# Reading the interface of a minibinder for DNA polymerase III subunit chi

The surface covered on our target, DNA polymerase III subunit chi from Burkholderiales, is a patch of loops and neighbouring helices where aromatic side chains lie among polar and charged ones. A helical minibinder of 67 residues rests across it, mainly through its third and fourth helices.

Target sequence: MTRIDFHTNIPDKLSYACRLARKAYGARAKVVVLAESPEQAEALNAALWNVGDTDFIPHVLAGDPLAPQTPIVITDNEDATLPHHDMLVNLTRRTPNNFAQFARVFEIISLDEDDAAEGRKRYVAYKRQSYPLTHFVAGQT

Starting binder: SLEEIQKRLIRAAADIMDLPKLRAAIEENFSNERIVTFIKILLHGAHKNGFSQDRTLRIFKAYLAKQ

Every structure and outcome here is computed, and nothing has been measured. Each step makes one mutation in the current lead, the best binder so far.

## Helix 3 and the aromatic patch

Binder Gly45 only grazes target Trp49. What happens if we mutate Gly45 to Tyr?

Prediction: The effect is strongly negative, and the starting design remains the lead. The variant cannot be placed on the target with confidence, so there are no new contacts to read. Possibly the helix lies too close to the target here to admit a ring.

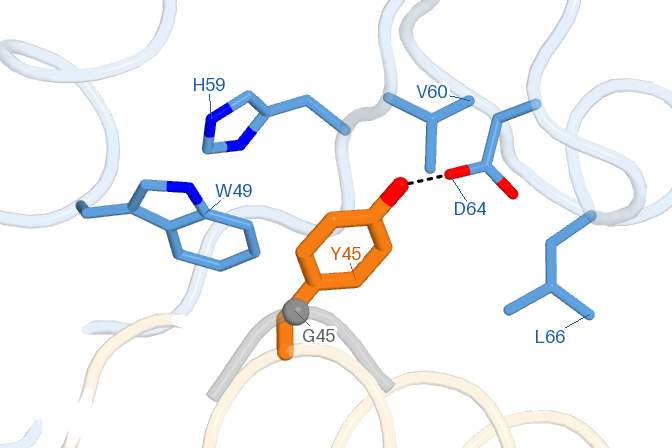
Gly45 to Tyr near target Trp49, His59 and Val60, with the old side chain gray, the new one orange and target residues blue. The close-ups each come from a single predicted structure, whose polar contacts are dashed; a bond that most other predictions lack is treated as absent in the text.

Binder Phe38 rests against target Phe56 and Pro58. What follows from trading ring for acid, Phe38 to Glu?

Prediction: The variant far outperforms the start in silico and becomes the current lead. Glu38 still touches Pro58, hydrogen bonds to target Tyr25 and forms a salt bridge with target Arg28. Among other shifts, binder Tyr63 now meets Phe56. The position probably suits a side chain that can engage the polar border of the patch.

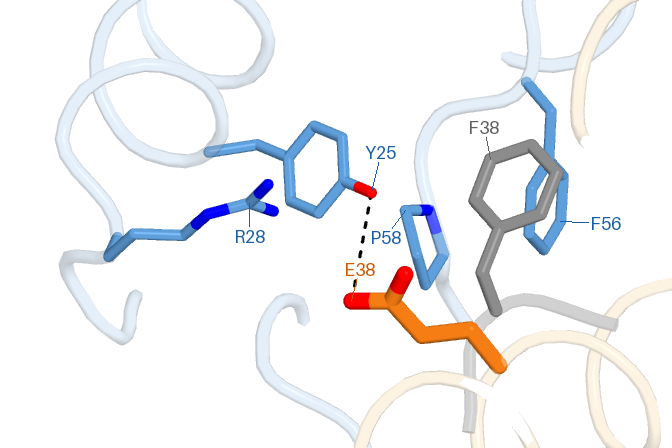
Phe38 to Glu among target Tyr25, Arg28, Phe56 and Pro58.

## Around target Trp49 and Thr54

On helix 4, binder Ala62 touches target Thr54. How does Ala62 to Arg fare?

Prediction: The effect is neutral, so Ala62 stays. Arg62 touches the same threonine and finds no partner for its charge. The salt bridge from binder Glu38 disappears without evident cost, hinting that it is dispensable.

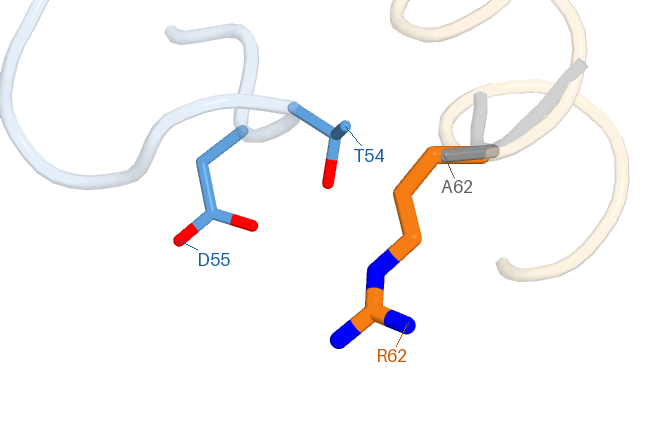
Ala62 to Arg beside target Thr54 and Asp55.

At the end of helix 3, binder Asn49 brushes target Asn45 and Trp49. What about Asn49 to Thr?

Prediction: This step performs on a par with the lead and is set aside. Thr49 only skims Trp49, so one marginal contact seems to replace another.

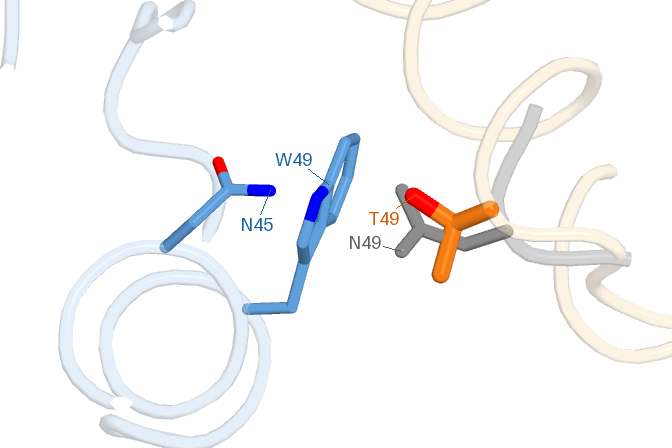
Asn49 to Thr beside target Asn45 and Trp49.

In the following loop, binder Phe51 leans on target Trp49. What does Phe51 to Ile do?

Prediction: The effect is positive, and Ile51 joins Glu38 in the current lead. Ile51 keeps the contact, while binder Ala46 and Asn49 settle against Trp49 too, and Asn49 hydrogen bonds to target Asn45. The smaller side chain may let its neighbours close around the indole ring.

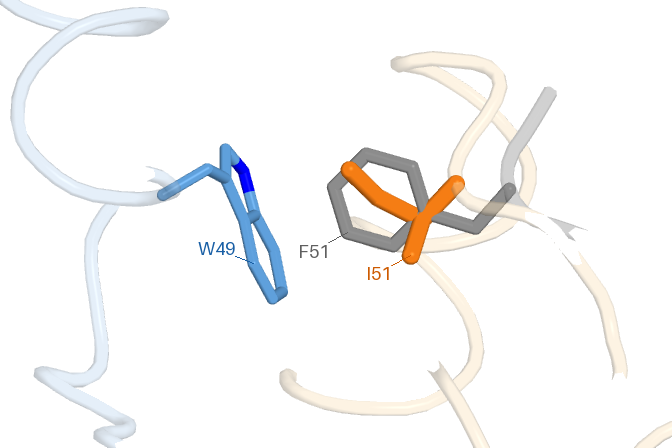
Phe51 to Ile at target Trp49.

Binder Ile59, on helix 4, lies against target Trp49, Thr54 and Phe56. What comes of Ile59 to Ser?

Prediction: The mutation is strongly deleterious and is dropped. Ser59 gives up those contacts and merely grazes target Asp53, while binder Tyr63 leaves Phe56. A small polar group probably leaves this hydrophobic space unfilled.

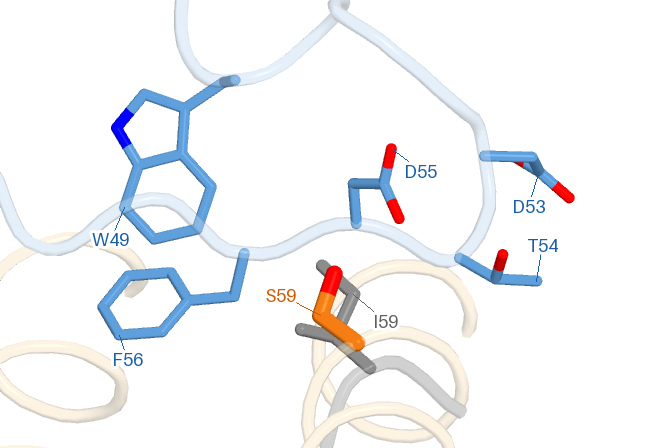
Ile59 to Ser with target Trp49, Asp53, Thr54 and Phe56.

Facing those same target residues, how does Ile59 to Met compare with the lead?

Prediction: It underperforms in silico, though less than serine, and Ile59 stays. Met59 reaches the same partners as isoleucine, but binder His44 loses target Asp64 and Leu66. Hydrophobicity seems to be only part of the requirement, with the compact, branched shape helping to seat the binder.

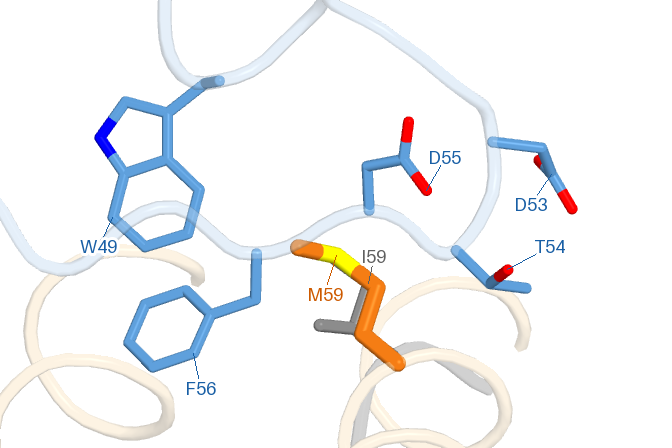
Ile59 to Met with target Trp49, Thr54 and Phe56.

## Helix 3 from target Phe56 to Leu66

Binder Ile41 nestles against target Phe56, Pro58 and Thr70. What should we expect from Ile41 to Met?

Prediction: The effect is large and negative, so the lead keeps Ile41. Met41 retains Pro58 and Thr70 but loses Phe56. An unbranched chain probably lacks the bulk near the backbone that fills this spot.

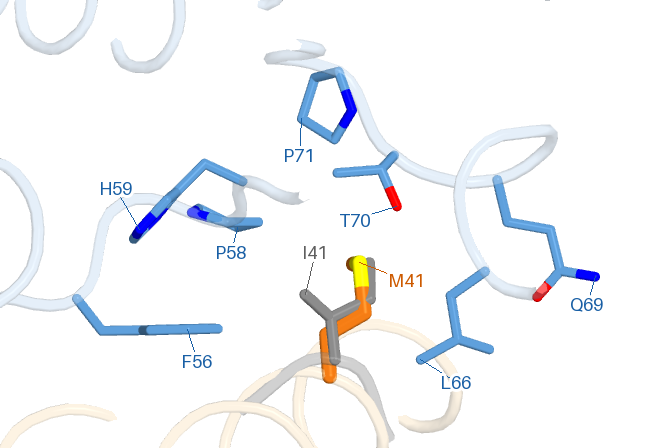
Ile41 to Met among target Phe56, Pro58 and Thr70.

Next door, binder Lys40 scarcely reaches target Leu66. What happens with Lys40 to Trp?

Prediction: This step is strongly beneficial, and Trp40 is carried forward. The ring lies on Leu66, and binder Leu19, from helix 2, now contacts target Pro65 and Leu66. The likely gain is a wider hydrophobic cover over this target loop.

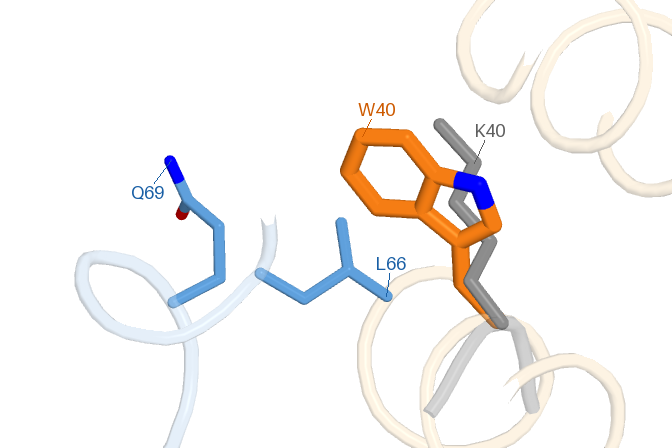
Lys40 to Trp near target Leu66 and Gln69.

Binder Leu42 sits against target Phe56. How does Leu42 to Val turn out?

Prediction: It underperforms by a wide margin in silico and is discarded. Val42 still touches Phe56, so the contacts do not explain the drop. Shorter reach, or valine's poorer fit to a helix, could contribute.

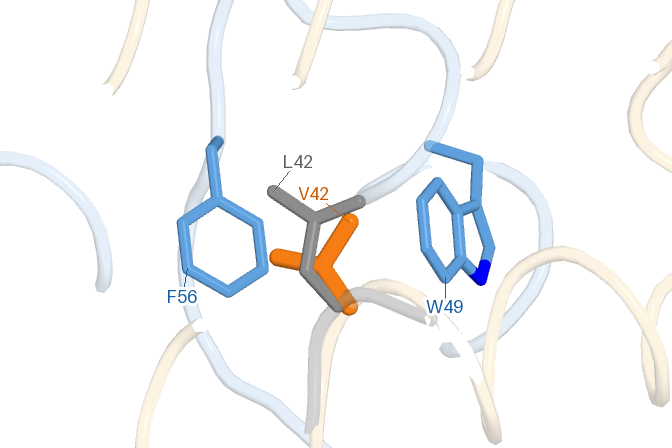
Leu42 to Val near target Trp49 and Phe56.

Binder Trp40 now covers target Leu66. What if we mutate Trp40 to Leu?

Prediction: The effect is neutral, and Trp40 remains. Leu40 also contacts Leu66, and binder Arg23 gains a hydrogen bond to target Gln69. Taken with lysine and tryptophan, this suggests that hydrophobic contact matters here more than an aromatic ring.

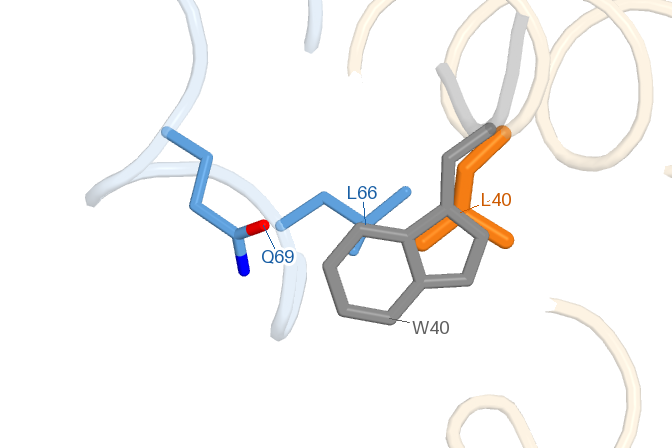
Trp40 to Leu near target Leu66 and Gln69.

## The charged rim and the patch within it

Binder Arg34, on helix 3, lies against target Arg28, positive beside positive. What does Arg34 to Glu bring?

Prediction: There is no appreciable change, and the lead stands. Glu34 makes no lasting target contact. Relief from repulsion may be offset by lost packing, or both may count for little at this edge.

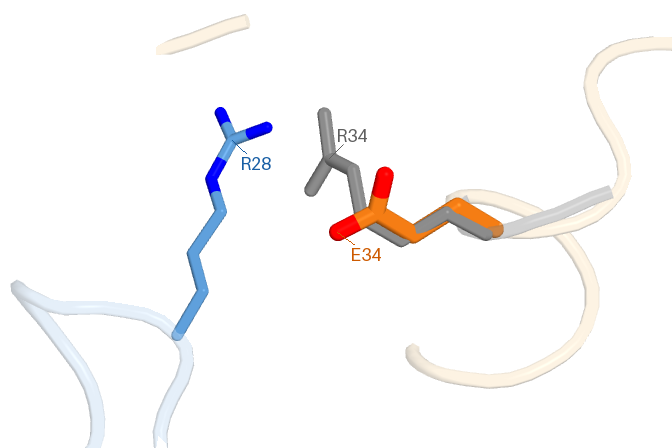
Arg34 to Glu near target Arg28.

Farther along helix 3, binder Lys48 forms a salt bridge with target Asp64. What follows from Lys48 to Phe?

Prediction: The mutation is neutral and is not adopted. Phe48 loses the bridge and finds no steady partner. An exposed ion pair often contributes little because water competes for both charges, which may apply here.

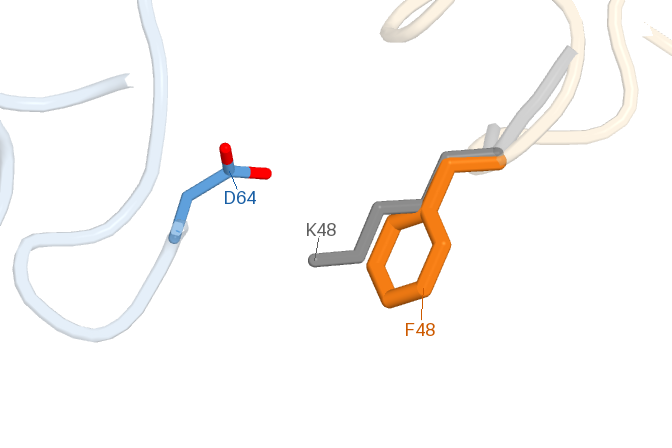
Lys48 to Phe near target Asp64.

Binder Arg55, on helix 4, pairs with target Asp53 and hydrogen bonds to target Asn50 and the backbone of Trp49, Gly52 and Asp53. How does Arg55 to Gln fare?

Prediction: It roughly matches the lead in silico, and Arg55 stays. Gln55 keeps only the backbone bond to Asp53, and binder Arg58 loses its salt bridge to that residue. This elaborate network apparently adds little net benefit.

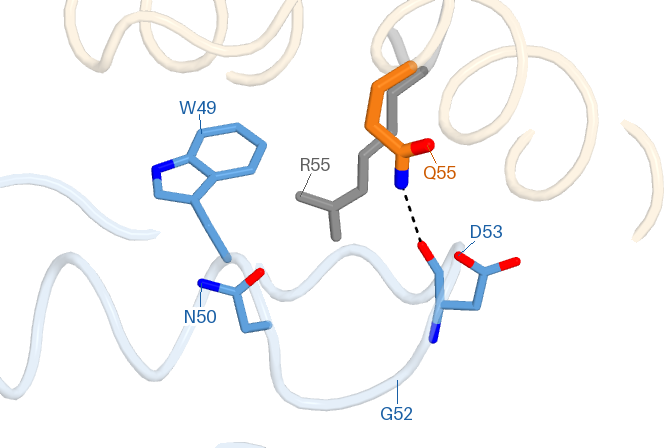
Arg55 to Gln with target Trp49, Asn50, Gly52 and Asp53.

Return to binder Lys48 and its bridge to target Asp64. What about Lys48 to Arg?

Prediction: The effect is neutral, leaving Lys48 in place. Arg48 makes the same bridge. With lysine, arginine and phenylalanine faring alike, the position looks permissive.

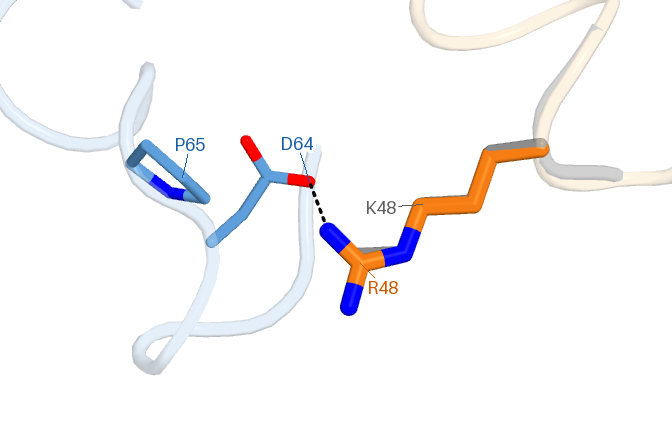
Lys48 to Arg near target Asp64 and Pro65.

Inside the rim, binder Leu42 contacts target Phe56. What does a swap of isomers, Leu42 to Ile, do?

Prediction: This step is deleterious, so Leu42 is retained. Ile42 still meets Phe56, but binder Glu38, Arg55 and Tyr63 lose target Pro58, Asn50 and Phe56, respectively. Isoleucine and valine both branch next to the backbone, a shape that may fit poorly here.

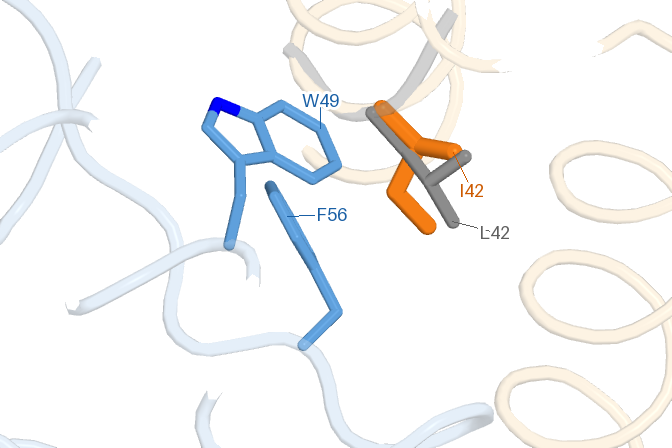
Leu42 to Ile near target Trp49 and Phe56.

Binder Arg55 bonds along the target from Trp49 to Asp53. What happens with Arg55 to Lys?

Prediction: The variant is about level with the lead, which is unchanged. Lys55 keeps only a hydrogen bond to target Asn50. As with glutamine, the precise bonding pattern seems unimportant.

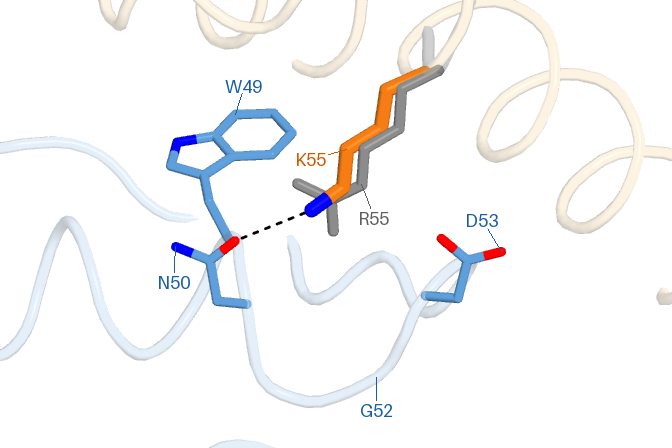
Arg55 to Lys with target Trp49, Asn50, Gly52 and Asp53.

## The whole interface

The best design combines Phe38 to Glu, Phe51 to Ile and Lys40 to Trp. It far outperforms the start in silico, with a confidently predicted interface.

Final binder: SLEEIQKRLIRAAADIMDLPKLRAAIEENFSNERIVTEIWILLHGAHKNGISQDRTLRIFKAYLAKQ

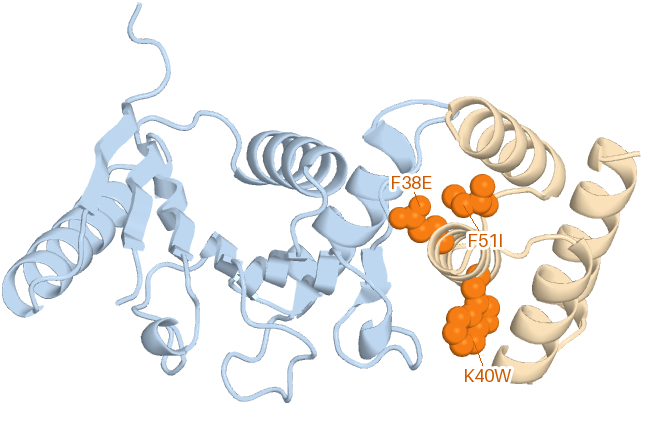
The final complex, target pale blue and binder pale orange, with the mutated Glu38, Trp40 and Ile51 as orange spheres.

So what does this target want? The predictions favor closely fitted hydrophobic side chains over target Trp49, Phe56 and Pro58: isoleucine at binder positions 41, 51 and 59, and leucine at 42. They also favor tryptophan or leucine at 40 to cover target Leu66, and glutamate over phenylalanine at 38, facing target Tyr25. Binder positions 34, 48, 49, 55 and 62 tolerate the substitutions tried, even where salt bridges vanish.

The predictions argue against tyrosine in place of binder Gly45, branching next to the backbone at 42, methionine at 41 or 59, and serine at 59. At the centre of this surface, a hydrophobic side chain appears to need a matching shape as well.